User: The target is a bacterial carboxymuconolactone decarboxylase-like domain-containing protein.

Target sequence: MAQRLNYSSFIPATYGKLIELDTLAGNSSLDNLLIHLVRLRASQINGCLFCVDIHAKQAVRDGENRLRLLHLTGWQESDLFSEKERAALLWTEALTRLSPESTNDNLYQSVKAHFSDAEIAQLTMIITLINALNRFGVGFRAQPGTLDKILGLDGVTL

Starting binder: SKEKDMTDETLSKFLVLYMAYTENDPKFGKFVDKKFNEFRKGPTTYKRAKKLADELKKKLAELQAQ

Backbone model:
């Protein structure tokens, strides 16, 4: 499937700021493997294969276990994820499949049990930004692997 | 750290130049490939990242002025 539009060529200033924000958000105090899981899970839910490809490779590059990546789409039934990771994944899904009812006080308390207020804000920004990037990838059919060299992913073996 | 943040921000600007302009200009694409291959041979530092981004901006401006 061919990419529909080279969207960054028409909005380089604003799209460029979006990428800069996503990079800055990823430089948080949160564990890098957790961030990759969050970005990957949101991308799976939204069906952004371009983003799934990138974040799976980034996770493997940073030492992620491949079986955990295979389990991620069904993480609730897996015992390979910590309670902290499960809380982040709950938050990710609630904010990705967003509705007026997708979050509630019980869910928020489960997130607060594992994350400081600053970390919750950081996590929420990461989720927000990956969802924004997913719209471009899905809407315009960004092709998997096309940024591998520039992102340093061309040597990653899965 | 502040230096890591500055480095990553600079490389994000490089990434946008790559995405936006390499497909539409084969001369720019070849220049980017050459410069990025040289960049990959050393450490990822702010000084080297800034030099890369500045060189790409300059080359793009030159090609757009032709």
């Amino acid at each position: 499937m061919a990419q529909r539009l080279n969207y960054s060529s028409f909005i380089p200033a604003t799209y460029g700021k979006l990428i800069e924000l996503d990079t800055l958000a990823g430089n948080s105090s949160l564990d890098n493997l957790l961030i990759h899981l969050v970005r990957l899970r949101a991308s799976q839910i939204n069906g952004c294969l371009f983003c799934v490809d990138i974040h799976a490779k980034q996770a493997v590059r940073d030492g992620e276990n491949r079986l955990r990546l295979l389990h991620l789409t069904g993480w609730q039934e897996s015992d390979l994820f910590s309670e902290k990771e499960r809380a982040a994944l709950l938050w990710t899904e609630a904010l990705t499949r967003l509705s007026p009812e997708s979050t509630n006080d019980n869910l928020y308390q489960s997130v607060k049990a594992h994350f400081s207020d600053a970390e919750i804000a950081q996590l929420t920004m990461i989720i927000t930004l990956i969802n924004a990037l997913n719209r471009f990838g899905v809407g315009f059919r960004a092709q998997p692997g096309t940024l591998d060299k520039i992102l340093g992913l061309d040597g990653v073996t899965l | 750290s502040k230096e890591k943040d500055m480095t990553d921000e600079t490389l994000s600007k490089f990434l946008v130049l790559y995405m936006a302009y390499t497909e539409n200009d084969p001369k720019f694409g070849k220049f980017v490939d050459k410069k990025f291959n040289e960049f990959r041979k050393g450490p990822t530092t702010y000084k080297r990242a800034k030099k890369l981004a500045d060189e790409l901006k300059k080359k793009l401006a030159e090609l757009q002025a032709q």

Expert: All structures and binding outcomes here are computed predictions, not experimental measurements.

User: What does leucine in place of Asp5, in the binder's first helix, do?

Expert: Predicted binding is greatly improved, and this becomes the running best. Aspartate hydrogen-bonds to the target's Asn27, whereas leucine rests against it, suggesting that nonpolar contact suits this spot. Elsewhere, binder Lys4 and Ser12 lose hydrogen bonds to target Asn27 and Thr23, respectively. Binder Glu9 also no longer sits near the like-charged target Glu20, which may help.

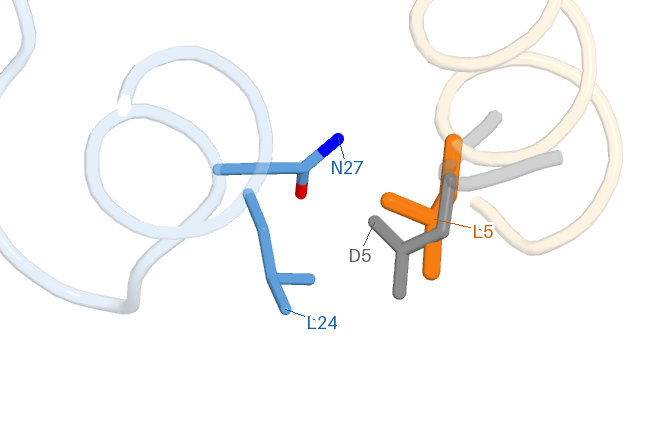
Leucine (orange) in place of binder Asp5 (gray), with target Leu24 and Asn27 in blue. Each close-up shows one of several predicted models, with close polar atoms joined by dashes; a bond that most other predictions lack is treated as absent in the text.

User: And isoleucine in place of Phe14, in the same helix?

Expert: This is expected to be a stronger binder, so the substitution is kept. Phenylalanine lies against the target's Ile150, while the smaller isoleucine only grazes it. The contacts do not explain the gain.

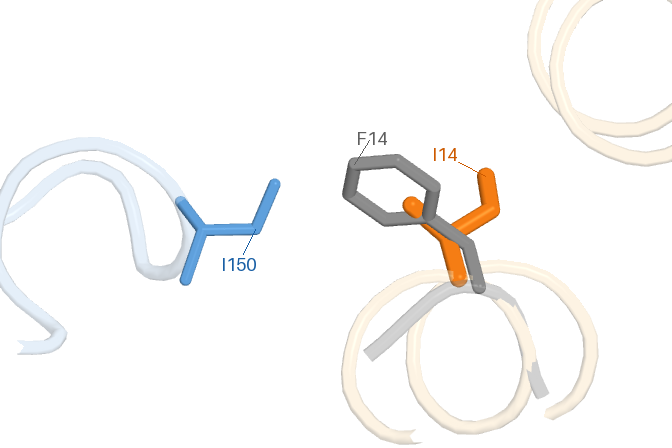
Isoleucine in place of binder Phe14, beside target Ile150.

User: What about serine in place of Ala20, late in that helix?

Expert: Predicted binding is essentially unchanged, and alanine stays. Alanine sits against the target's Ser8, whereas serine hydrogen-bonds to that residue's backbone. The bond may only repay the cost of taking a hydroxyl out of water.

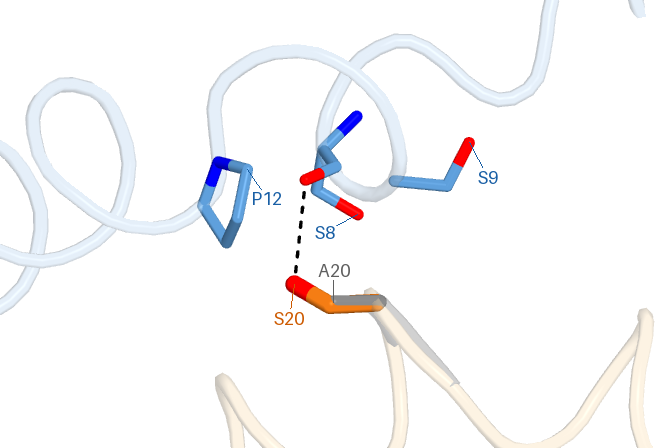
Serine in place of binder Ala20, with target Ser8, Ser9 and Pro12.

User: How does leucine in place of the binder's Glu9 fare?

Expert: It is predicted to be advantageous and joins the running best. From the first helix, glutamate only brushes the target's Thr23 and Leu24, while leucine settles against both. A nonpolar side chain probably suits their methyl groups better than a charged one. The gain comes even though binder Lys13 loses contact with target Glu20.

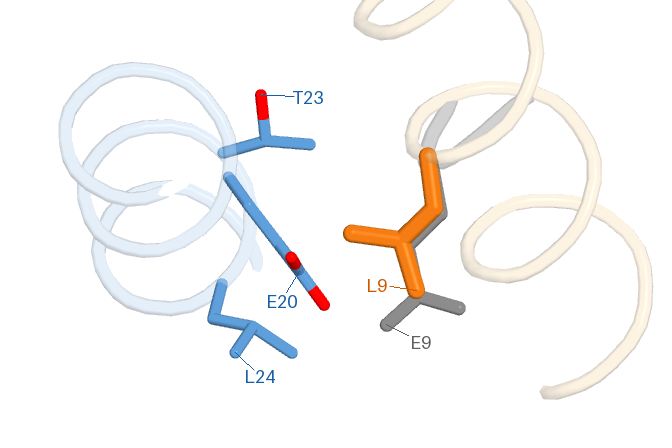
Leucine in place of binder Glu9, with target Glu20, Thr23 and Leu24.

User: With that leucine present, what does serine in place of binder Ala20 do?

Expert: Again predicted binding is about the same, so alanine remains. Serine now hydrogen-bonds to both the backbone and the side chain of target Ser8, yet this seems worth no more than alanine's simple packing.

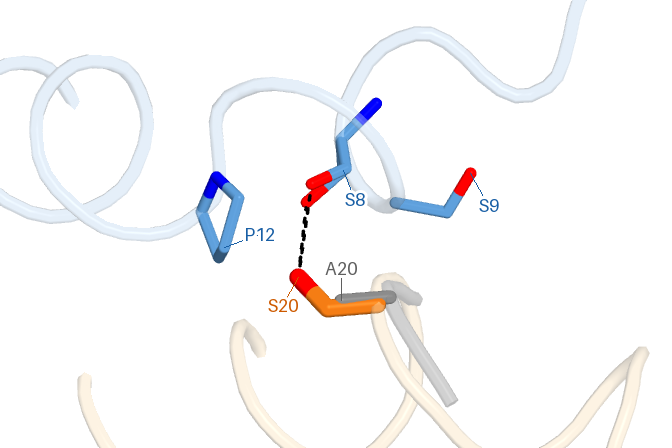
Serine in place of binder Ala20, near target Ser8, Ser9 and Pro12.

User: What happens with glutamine in place of Val16, in the binder's first helix?

Expert: It is predicted to be tolerated, without a gain, and is not kept. Valine contacts the target's Gly16 and Ile19. Glutamine holds on to Gly16 but trades Ile19 for a hydrogen bond to the backbone of target Pro12. Binder Leu15 picks up the Ile19 contact, and binder Glu23 rests against target Asn6, so losses and gains may cancel.

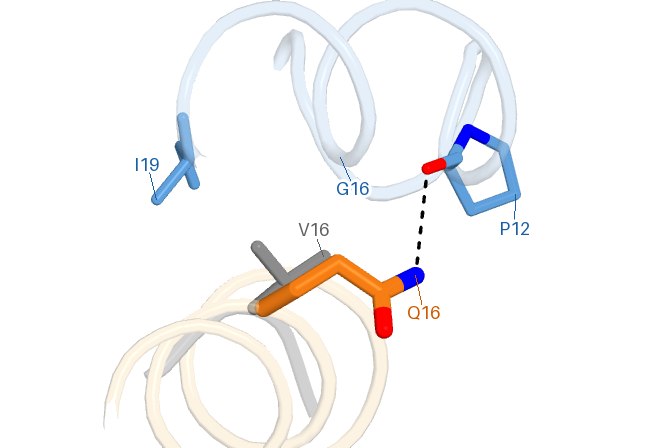
Glutamine in place of binder Val16, with target Pro12, Gly16 and Ile19.

User: And leucine in place of that same Val16?

Expert: Predicted binding holds level, and valine stays. Leucine keeps the contacts with target Gly16 and Ile19 and reaches target Pro12, while binder Leu15 also meets Ile19. There appears to be room here, perhaps because glycine has no side chain, but little reward for filling it.

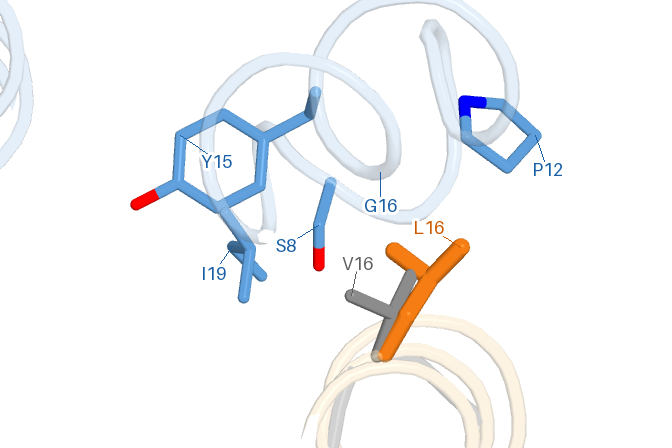
Leucine in place of binder Val16, with target Ser8, Pro12, Tyr15, Gly16 and Ile19.

User: What about proline in place of Glu23, in the loop after the binder's first helix?

Expert: The substitution is predicted to be neutral and is left out. Glutamate hydrogen-bonds to the target's Asn6, which proline hardly reaches. That bond therefore seems to contribute little.

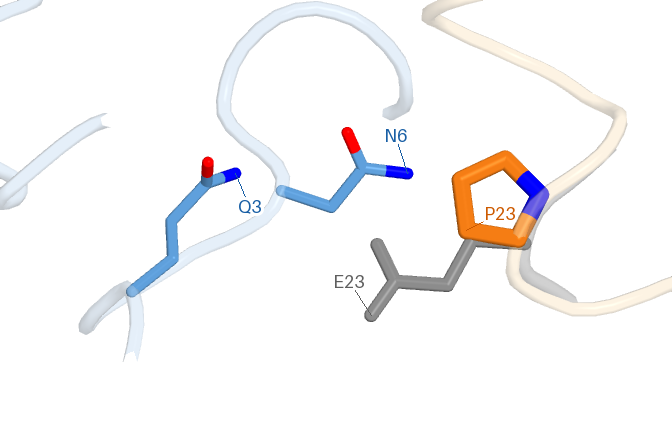
Proline in place of binder Glu23, with target Gln3 and Asn6.

User: How about threonine in place of binder Glu23?

Expert: It is expected to bind about as well as the running best, which stands. Threonine can form hydrogen bonds, but it is shorter than glutamate and makes only glancing contact with target Asn6. Losing the bond again has no evident cost.

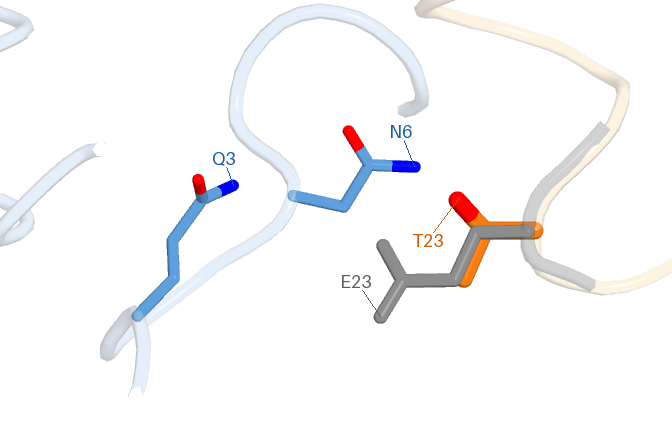
Threonine in place of binder Glu23, with target Gln3 and Asn6.

User: And glutamine in place of binder Glu23?

Expert: Predicted binding is unchanged, so glutamate is retained. Glutamine preserves the hydrogen bond to target Asn6 and also lies against it. Taken together, these variants suggest that neither the charge nor the bond matters much here.

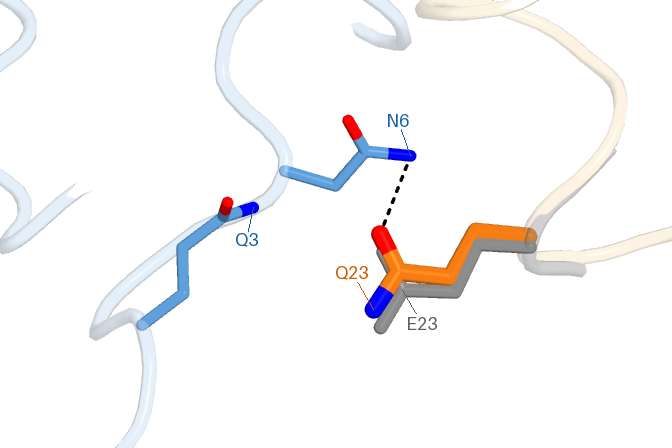
Glutamine in place of binder Glu23, with target Gln3 and Asn6.

User: What does leucine in place of Ala53, in the binder's third helix, do?

Expert: It is predicted to be tolerated but no better, and is not carried forward. Neither side chain has a lasting contact with the target, which probably explains the result. At the interface, binder Leu9 and Lys13 gain contact with target Glu20, while Leu9 lets go of target Leu24.

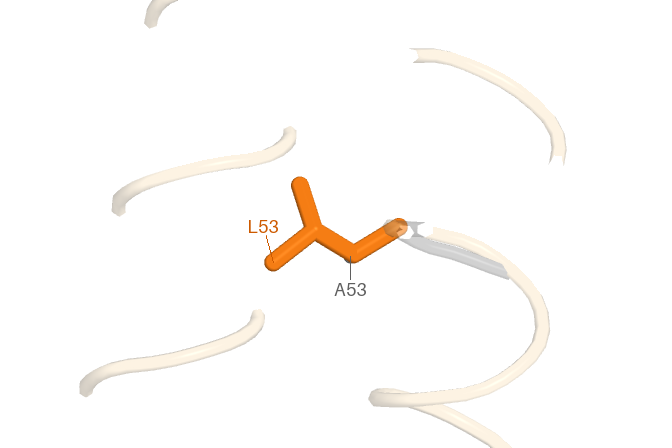
Leucine in place of binder Ala53, with no target residue near enough to draw.

User: How does the trial with threonine in place of the binder's Asn24 turn out?

Expert: Predicted binding stays about the same, and asparagine remains. This loop residue only skims the target's Asn6 and Ser9, and threonine makes no consistent contact, so there was probably little to lose.

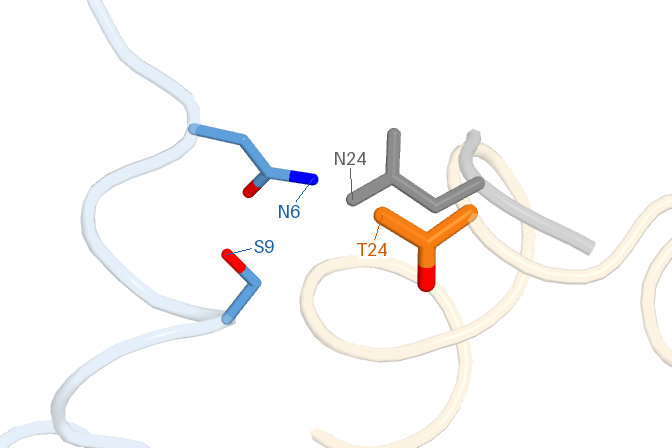
Threonine in place of binder Asn24, with target Asn6 and Ser9.

User: And isoleucine in place of Asp25, in the same binder loop?

Expert: The binder is expected to be neither stronger nor weaker, and aspartate stays. Neither residue reliably meets the target, so the added nonpolar surface apparently has no partner there.

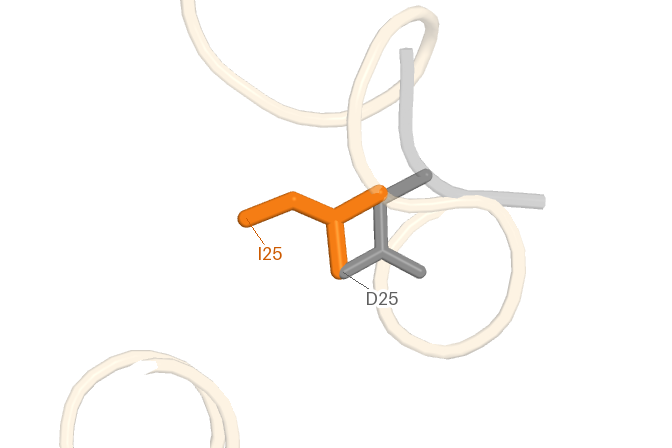
Isoleucine in place of binder Asp25, with no target residue close enough to show.

User: What about tryptophan in place of Leu5, back in the binder's first helix?

Expert: This is predicted to be damaging, so leucine is retained. In the running best, leucine fits against both Leu24 and Asn27 of the target, while tryptophan keeps only Leu24. Binder Leu9 and Lys13 gain contact with target Glu20 without making up the difference. The broad, rigid ring probably fits less well, so being hydrophobic seems not to be enough.

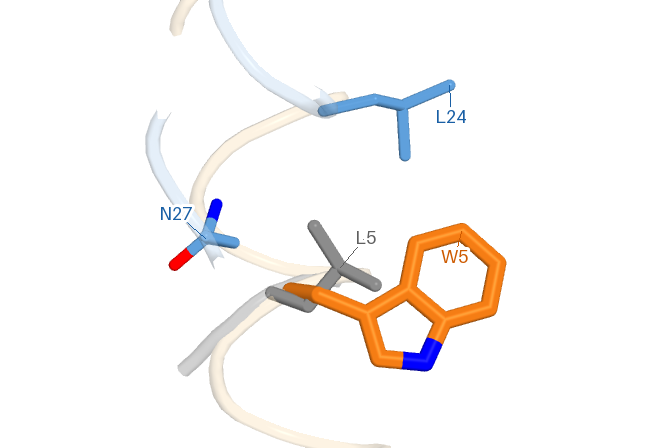
Tryptophan in place of binder Leu5, with target Leu24 and Asn27.

User: What comes of leucine in place of Asp33, in the binder's second helix?

Expert: Predicted binding is effectively unchanged, and the substitution is dropped. Aspartate scarcely meets the target's Lys149, whereas leucine leans on it and on neighbouring Ile150. Binder Leu9, Met19 and Arg40 gain contacts with target Glu20, Ser8 and Gly152, respectively. However, binder Asn37 loses its hydrogen bond to Lys149, and binder Tyr21 parts from target Pro12. These changes may offset one another.

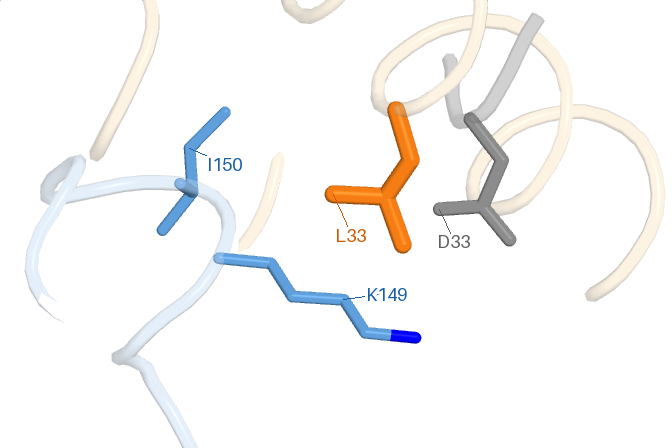
Leucine in place of binder Asp33, with target Lys149 and Ile150.

User: And tyrosine in place of Met19, in the binder's first helix?

Expert: Predicted binding is reduced, and methionine stays. Methionine nestles among the target's Tyr7, Tyr15 and Leu147, with backbone hydrogen bonds to target Asn6 and Ser8. Tyrosine keeps most of this, adding a hydrogen bond to Tyr7 and packing against Ser8, and binder Ile14 gains contact with target Ile150. But Asn6 loses both the backbone bond and its bond to binder Glu23. Flexible methionine plausibly fits this site without disturbing its surroundings as a stiff ring does.

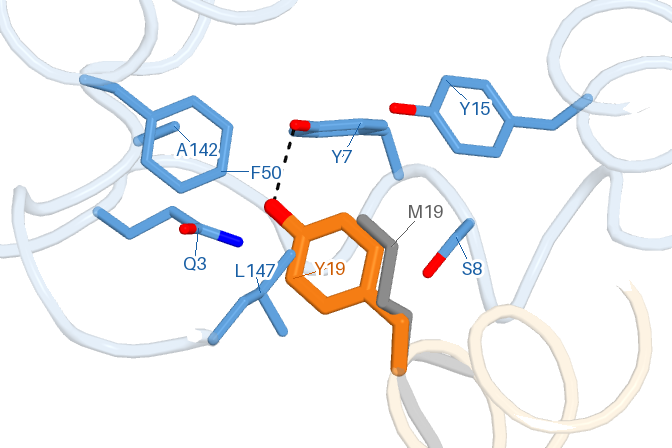
Tyrosine in place of binder Met19, with target residues including Tyr7, Ser8, Tyr15 and Leu147.

User: Which design is best overall?

Expert: It is the binder with leucine in place of Asp5, leucine in place of Glu9 and isoleucine in place of Phe14. It is expected to be a much stronger binder than the start, and its interface is predicted with confidence.

Final sequence: SKEKLMTDLTLSKILVLYMAYTENDPKFGKFVDKKFNEFRKGPTTYKRAKKLADELKKKLAELQAQ

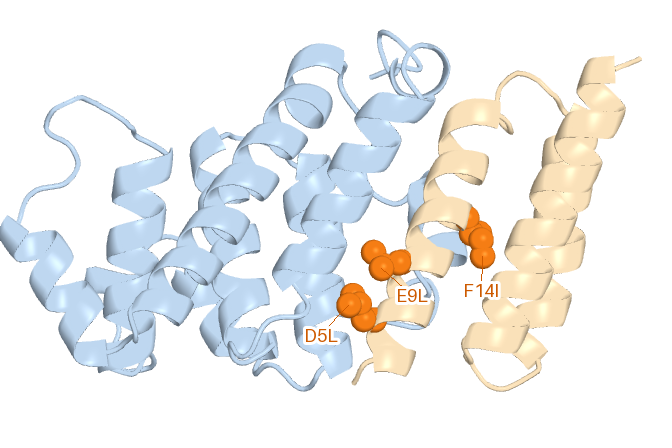
The final complex, with the target pale blue, the binder pale orange and the side chains that differ from the start as orange spheres.

User: What does this target want from a binder?

Expert: The predictions favor medium-sized nonpolar side chains at binder positions 5 and 9, where leucine outdoes the acidic residues against target Thr23, Leu24 and Asn27. They prefer methionine to tyrosine at position 19, facing target Tyr7, Tyr15 and Leu147, and isoleucine to phenylalanine at 14, for unclear reasons.

The modelled interface also uses the binder's hydrophobic Leu15, Tyr18 and Phe36 against the target stretch from Leu147 to Leu151, and binder Tyr21 against target Pro12. Binder Ser12 and Asn37 hydrogen-bond to target Thr23 and Lys149, and binder Arg40 forms a salt bridge with target Asp154. No trial varies these, so their individual worth is untested.

Valine suffices at binder position 16 and alanine at 20, and the substitutions tried at 23, 24, 25, 33 and 53 make little predicted difference. The predictions favor avoiding acids at 5 and 9 and bulky aromatic rings at 5 and 19, and they suggest that an added hydrogen bond or contact is not in itself a gain.